# Minibinder swaps against a YabP/YqfC family sporulation protein

Target, from Oscillospiraceae (possibly a single domain of the protein): MAQTASAKAHSLHIENRSRLTASGVTRVDFFSETLITVQTADGRLHIKGEGLYIENMSAETGELLVKGRVLALSYTDGVRPTGVLKRLLK

Starting binder, 82 residues: SSPPPFIVVRVGNARRYSVKDGDITVKVVLSTDSDGNKYANIAVEDGDNQVFKRVKLADGKDVEVELTDEDGNKYRVRIVQQ

The site is formed by the target's strand residues Arg27, Val28, Phe30, Phe31, Tyr53, Ile54, Met57 and Ser58, together with loop residues Ser32, Glu33, Gly51, Leu52, Ala59 and Glu60. It mixes aromatic and aliphatic side chains with charged and polar groups. The binder faces it with strands 2 to 5 and nearby loops.

All structures and effects on binding described here are computed, with no experiment behind them. Each step makes one or more swaps in the parent, the best design up to that point, and is compared with it.

## Step 1: Q50L and E70M

Binder Gln50, on strand 5, lies against target Arg27 and Val28 and hydrogen-bonds to the Val28 backbone. Binder Glu70, in a loop, hydrogen-bonds to target Ser58 and the backbone of Ala59 and Glu60. Making both hydrophobic is expected to reduce affinity sharply, and the parent stays. The variant cannot be placed reliably on the target. Neither new side chain can reproduce those hydrogen bonds, a likely cause, though the two effects cannot be separated.

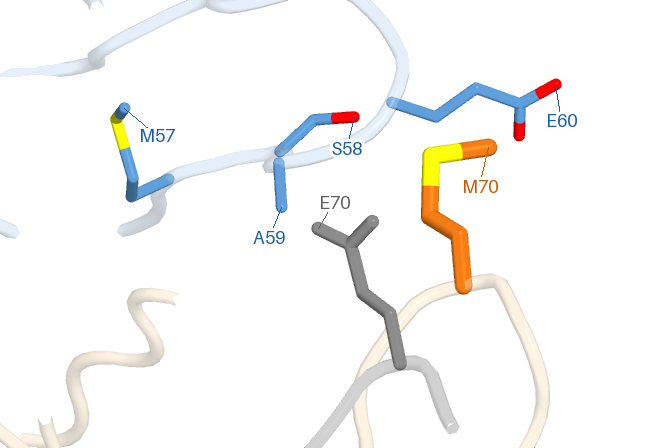
E70M beside target Met57, Ser58, Ala59 and Glu60, with the old side chain gray, the new one orange and target residues blue. Only one of the repeated predictions is pictured each time, with dashes for its possible hydrogen bonds; the text follows the consensus of the predictions, so the two can differ.

## Step 2: D48W

Binder Asp48 sits in a loop and only grazes target Arg27. With tryptophan there, the design is predicted to bind about as well, so the swap is not kept. Trp48 makes a backbone hydrogen bond with Arg27. The position seems peripheral enough to accept a large ring without profiting from it.

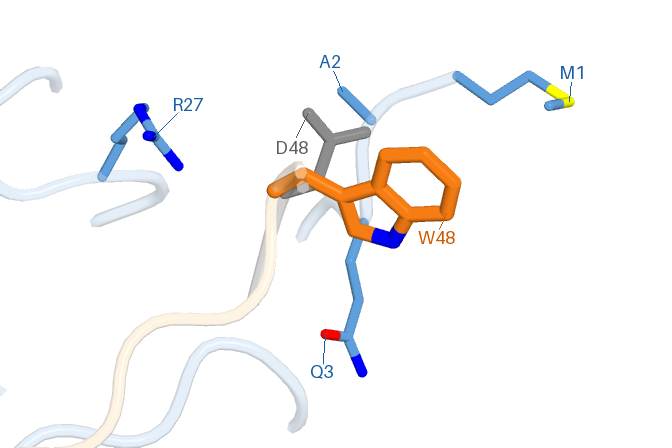
D48W with target Met1, Ala2, Gln3 and Arg27.

## Step 3: L30T and E70D

Binder Leu30, on strand 3, has only a glancing contact with target Glu33, while binder Glu70 bonds to the target's Ser58 to Glu60 stretch. Expected affinity is essentially unchanged, and neither swap is carried forward. Thr30 remains marginal. The shorter Asp70 loses the backbone hydrogen bonds but keeps the one to Ser58, which suggests that the backbone bonds are dispensable, at least in this pairing.

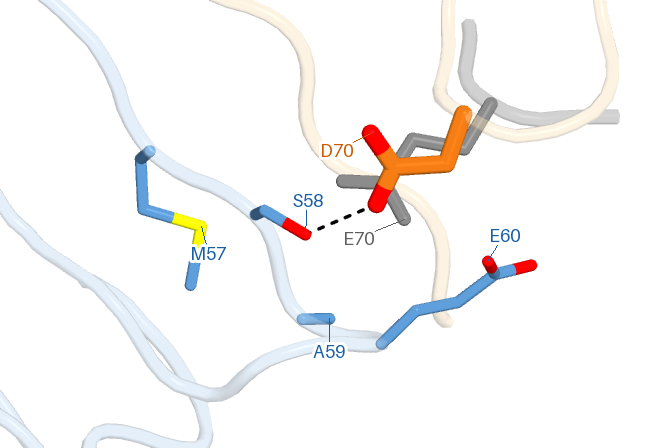
E70D with target Met57, Ser58, Ala59 and Glu60.

## Step 4: F52E and R54T

Both swaps are on binder strand 5. Phe52 nestles among target Val28, Phe31, Ile54 and Met57, and Arg54 rests against target Tyr53. The variant is predicted to bind far worse and is dropped. It has no dependable modelled pose. A carboxylate is a poor substitute for a ring in such a hydrophobic patch, but shortening residue 54 may also contribute.

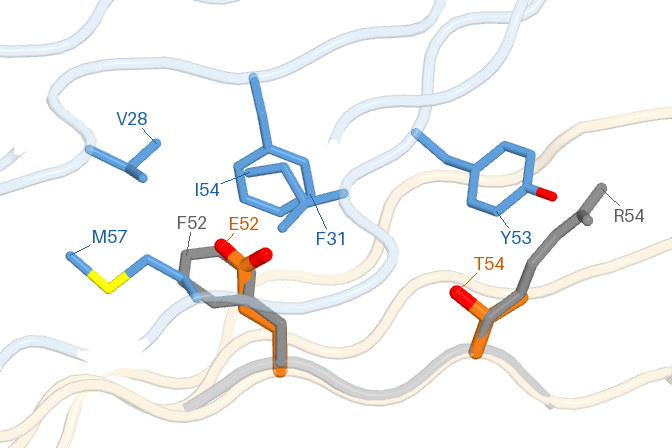
F52E and R54T laid onto the parent's pose, with target Val28, Phe31, Tyr53, Ile54 and Met57.

## Step 5: D71L

Binder loop residue Asp71 lies near target Glu60, a charge of the same sign. Leucine makes no appreciable difference to expected affinity, and the parent is retained. Leu71 has no lasting contact with the target. Removing a like charge might seem useful, but any repulsion here is probably weak, perhaps because water screens it.

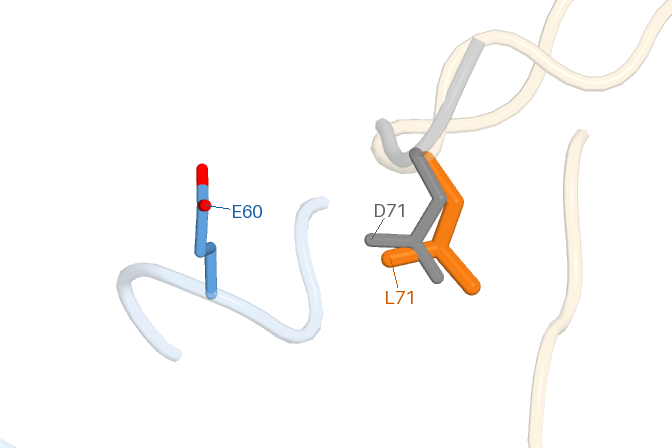
D71L near target Glu60.

## Step 6: R15P and F52K

Binder loop residue Arg15 forms a salt bridge with target Glu33, and binder Phe52 occupies the hydrophobic patch. A large reduction in affinity is expected from this pair, which is discarded. The model finds no convincing placement. Proline cannot form the salt bridge, and lysine brings a charge to a nonpolar surface. Either could be responsible, though this echoes step 4, where the opposite charge replaced Phe52.

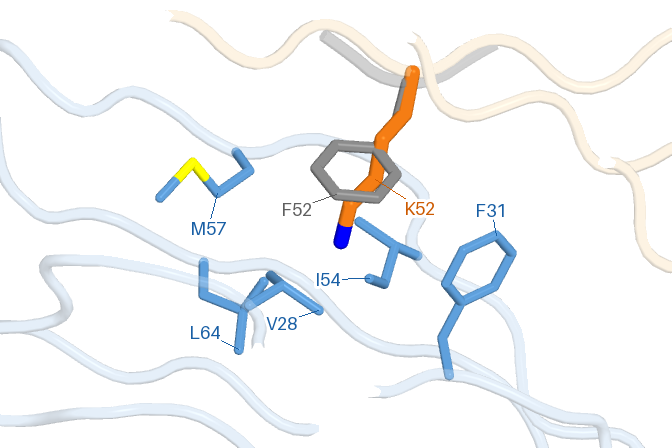
F52K laid onto the parent's pose, with target Val28, Phe31, Ile54, Met57 and Leu64.

## Step 7: Q50E

This swap exchanges an amide for a carboxylate at binder Gln50, which touches target Arg27 and Val28 and bonds to the Val28 backbone. The design is predicted to bind much worse, so glutamine stays. Glu50 gains a salt bridge with Arg27 and is still modelled with the backbone bond, but no longer packs against Val28. The contacts hardly explain so large a loss. One possibility is that stripping water from the charge costs more than the salt bridge returns.

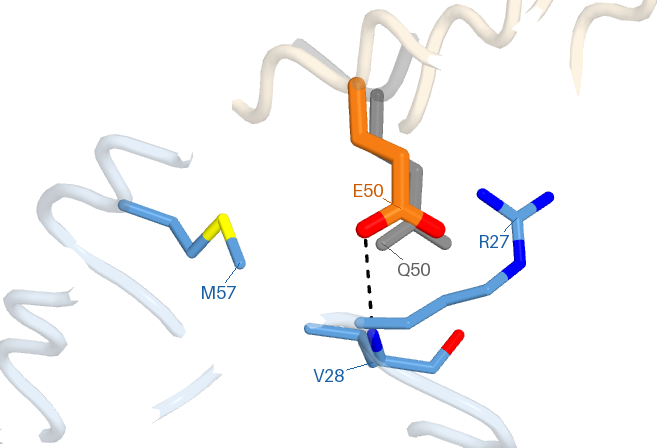
Q50E with target Arg27, Val28 and Met57.

## Step 8: R16W and S31Q

Binder Arg16, on strand 2, leans on target Phe30 and hydrogen-bonds to the Phe31 backbone. Binder Ser31, on strand 3, touches target Glu33. The variant is predicted to bind about as well as the parent and is not adopted. Trp16 loses the hydrogen bond and only brushes Phe30, while Gln31 keeps Glu33, reaches target Gly51 and bonds to its backbone. A gain may be offsetting a loss, but neither swap is tested alone.

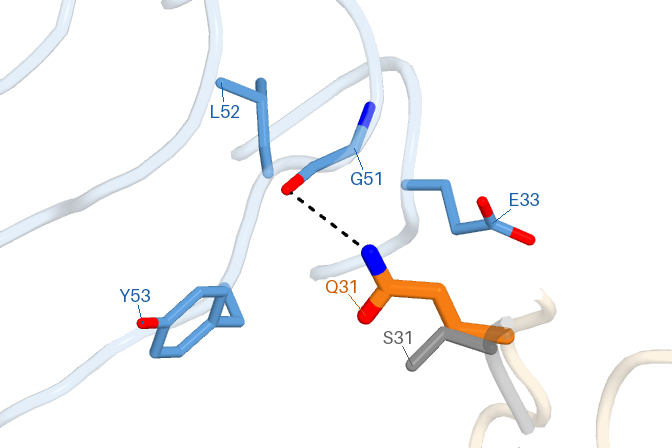
S31Q with target Glu33, Gly51, Leu52 and Tyr53.

## Step 9: N41R

Binder Asn41, on strand 4, makes only faint contact with target Phe31 and Tyr53. Arginine is expected to enhance affinity, and this design becomes the parent. Arg41 lies along target Phe31, Ser32 and Glu33 and hydrogen-bonds to the Leu52 backbone. Its length probably lets it cover surface that asparagine cannot reach, while its guanidinium group donates to an available carbonyl.

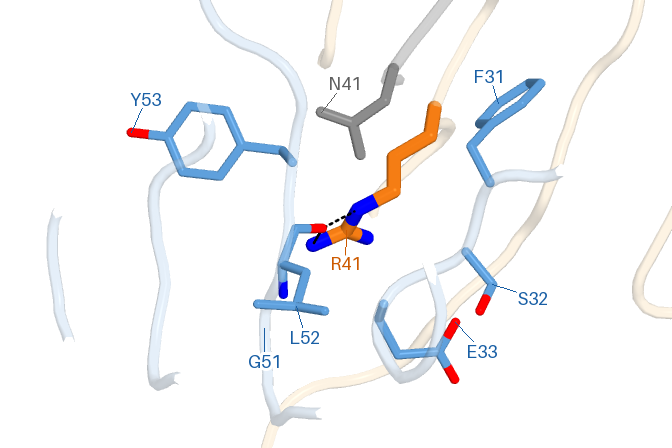
N41R with target Phe31, Ser32, Glu33, Gly51, Leu52 and Tyr53.

## Step 10: R41I

Isoleucine replaces binder Arg41, which spans target Phe31 to Glu33 and bonds to the Leu52 backbone. The result is predicted to bind far worse, and arginine is kept. Ile41 touches the target's Phe31 and Tyr53 but loses Ser32, Glu33 and the hydrogen bond. Despite its aromatic neighbours, the position appears to need more than hydrophobic contact.

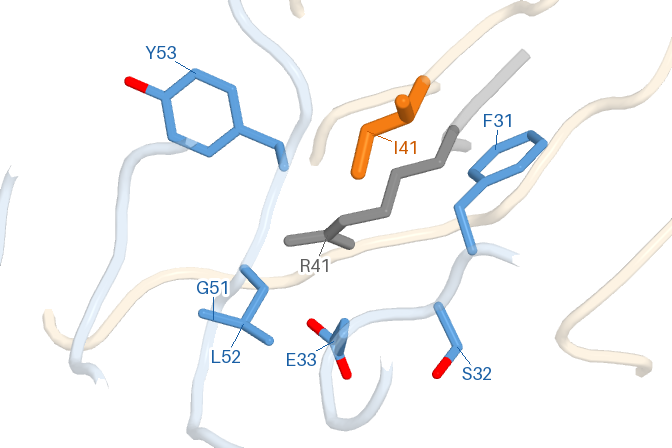
R41I with target Phe31, Ser32, Glu33, Gly51, Leu52 and Tyr53.

## Step 11: R16L

Binder Arg16, with its contact to target Phe30 and its bond to the Phe31 backbone, becomes leucine. This is expected to reduce affinity greatly and is not kept. No trustworthy pose emerges. Leucine's side chain cannot donate a hydrogen bond, which may matter. The bond is also absent in step 8, but there the larger tryptophan or the accompanying Gln31 may compensate.

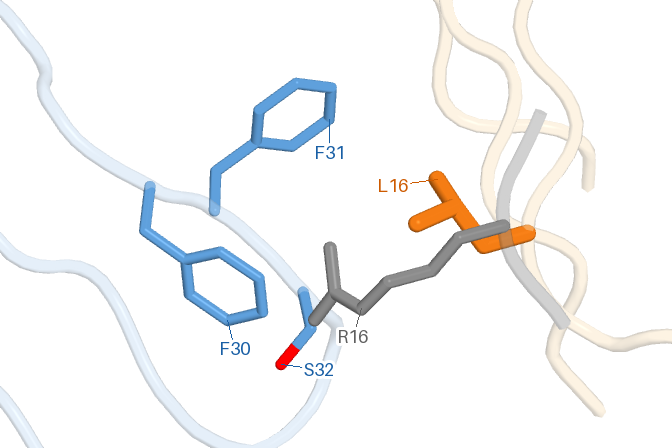
R16L with target Phe30, Phe31 and Ser32.

## Step 12: V29I

Binder Val29, on strand 3, sits against target Phe31 and Ser32, and isoleucine adds just one carbon. The variant is predicted to bind much worse, so the parent stands. Ile29 touches the same residues, but binder Arg41 moves from target Phe31 to Tyr53, and a salt bridge between binder Glu45 and target Arg27 disappears. The fit around Phe31 may be so close that extra bulk displaces other contacts.

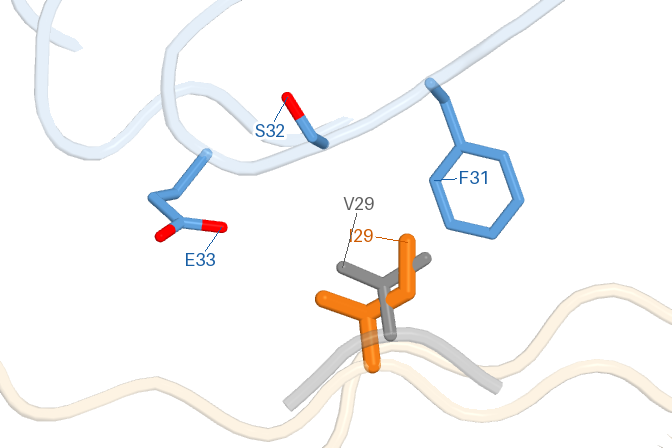
V29I with target Phe31, Ser32 and Glu33.

## Step 13: E70R

Binder Glu70 bonds to target Ser58 and the neighbouring backbone while lying close to the like-charged Glu60. Reversing its charge is expected to reduce affinity severely, and glutamate stays.

The binder shifts on the target. Arg70 touches target Ala59 and bonds to the Val25 backbone, and binder Arg41 and Arg54 make new contacts around target Tyr53 and Glu55. Meanwhile binder Arg16 leaves target Phe30, and binder Lys27 and Val29 leave Phe31. The acid's hydrogen bonding probably helps hold the binder in position, outweighing any repulsion from Glu60.

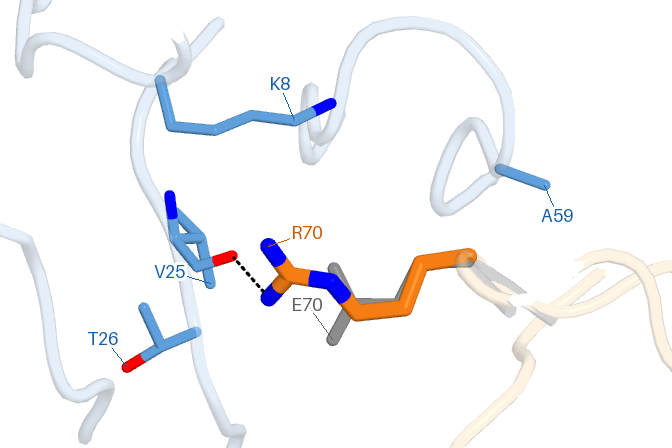
E70R with the old binder laid onto the new pose, showing target Lys8, Val25, Thr26 and Ala59.

## Step 14: Q50Y

Tyrosine takes the place of binder Gln50, next to target Arg27 and the Val28 backbone. The design is predicted to bind far worse and is set aside. Its placement on the target is uncertain. The ring may be too bulky to reproduce the amide's hydrogen bond. Together with the glutamate result, this suggests a need for both glutamine's shape and its neutral polarity.

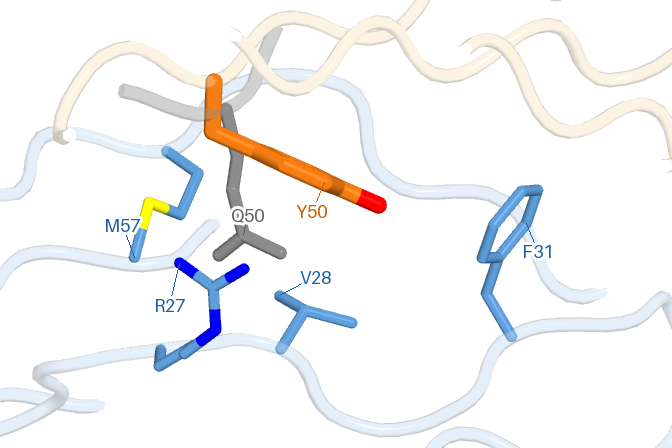
Q50Y laid onto the parent's pose, with target Arg27, Val28, Phe31 and Met57.

## Step 15: R41K and D48P

Binder Arg41 covers target Phe31 to Glu33 and bonds to the Leu52 backbone, whereas binder Asp48 scarcely reaches target Arg27. The pair is expected to reduce affinity substantially, and neither swap is retained. Lys41 keeps the hydrogen bond but trades the Phe31 to Glu33 contacts for target Tyr53, and binder Ser31 loses target Glu33. Pro48 stays marginal. Lysine may lack the broad, flat end needed here, although proline could also distort its loop.

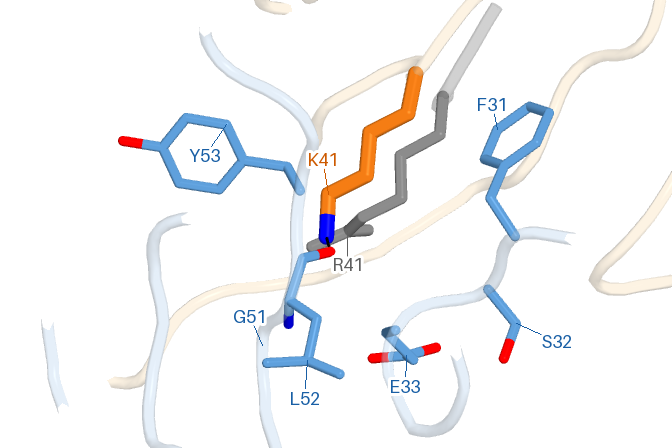
R41K with target Phe31, Ser32, Glu33, Gly51, Leu52 and Tyr53.

## Step 16: R16F and V29I

Binder Arg16 engages target Phe30 and the Phe31 backbone, and binder Val29 touches target Phe31 and Ser32. With both swapped, the variant is predicted to bind much worse, leaving the parent in place. No reliable pose is found. V29I is already costly alone, so the result says little about phenylalanine at 16, except that it offers no rescue.

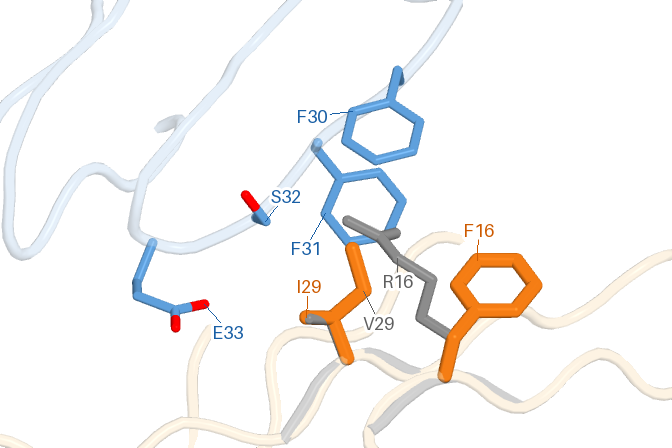
R16F and V29I laid onto the parent's pose, with target Phe30, Phe31, Ser32 and Glu33.

## Step 17: R15K and S18E

Binder Arg15 pairs with target Glu33, while binder Ser18, on strand 2, has no consistent target contact. Together the swaps are expected to enhance affinity, and both pass into the new parent. Lys15 preserves the salt bridge, and Glu18 makes no lasting contact either. The contacts do not explain the gain, and it cannot be assigned to one swap.

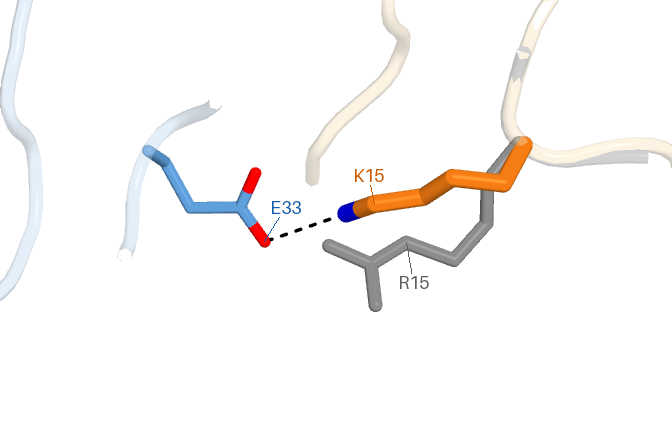
R15K with target Glu33.

## Step 18: R16I

Isoleucine replaces binder Arg16, the partner of target Phe30 and the Phe31 backbone. It is predicted to bind far worse, and arginine remains. Ile16 still touches Phe30 but lacks the hydrogen bond. As with leucine, an aliphatic side chain seems insufficient when nothing makes up for that lost bond.

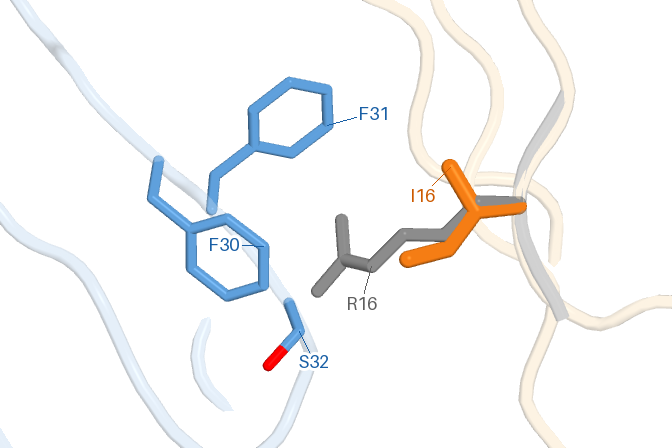
R16I with target Phe30, Phe31 and Ser32.

## The resulting design

The best design overall comes from step 17 and carries R15K, S18E and N41R. It is predicted to bind better than the starting binder, with a confidently modelled interface. In this model, binder Arg41 touches target Phe31, Glu33 and Tyr53 and hydrogen-bonds to the backbone of both Gly51 and Leu52.

Final sequence: SSPPPFIVVRVGNAKRYEVKDGDITVKVVLSTDSDGNKYARIAVEDGDNQVFKRVKLADGKDVEVELTDEDGNKYRVRIVQQ

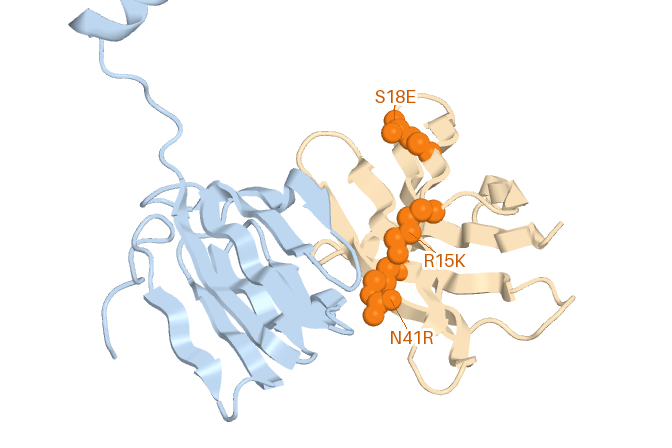
The whole final complex, with the target pale blue, the binder pale orange and the side chains that differ from the start as orange spheres.

## What this target wants from a binder

The predictions favor a close fit around target Phe31, which meets binder Lys27, Val29, Arg41, Ala43 and Phe52. Valine suits position 29, where even isoleucine seems too large. Phenylalanine suits 52, facing the target's Val28, Phe31, Ile54 and Met57. Charges there fare badly, although both come with a second swap.

Around this centre, the predictions favor polar side chains that reach the target's backbone: binder Arg16 to Phe31, Arg41 to Gly51 and Leu52, and Gln50 to Val28. Binder position 70 does best with an acid bonding to target Ser58, with aspartate apparently tolerated. The favored design also keeps a positive residue at 15 opposite target Glu33, Glu45 opposite target Arg27, and Arg54 against target Tyr53. Binder positions 48 and 71 accept the hydrophobic swaps tried alone, with no predicted gain.

The modelled results argue against aliphatic replacements for binder Arg16 or Arg41, against glutamate or tyrosine at 50, and against arginine at 70. Charge matching alone is a poor guide here, since the predictions favor keeping hydrogen bonds and close packing over adding a salt bridge or removing a like charge.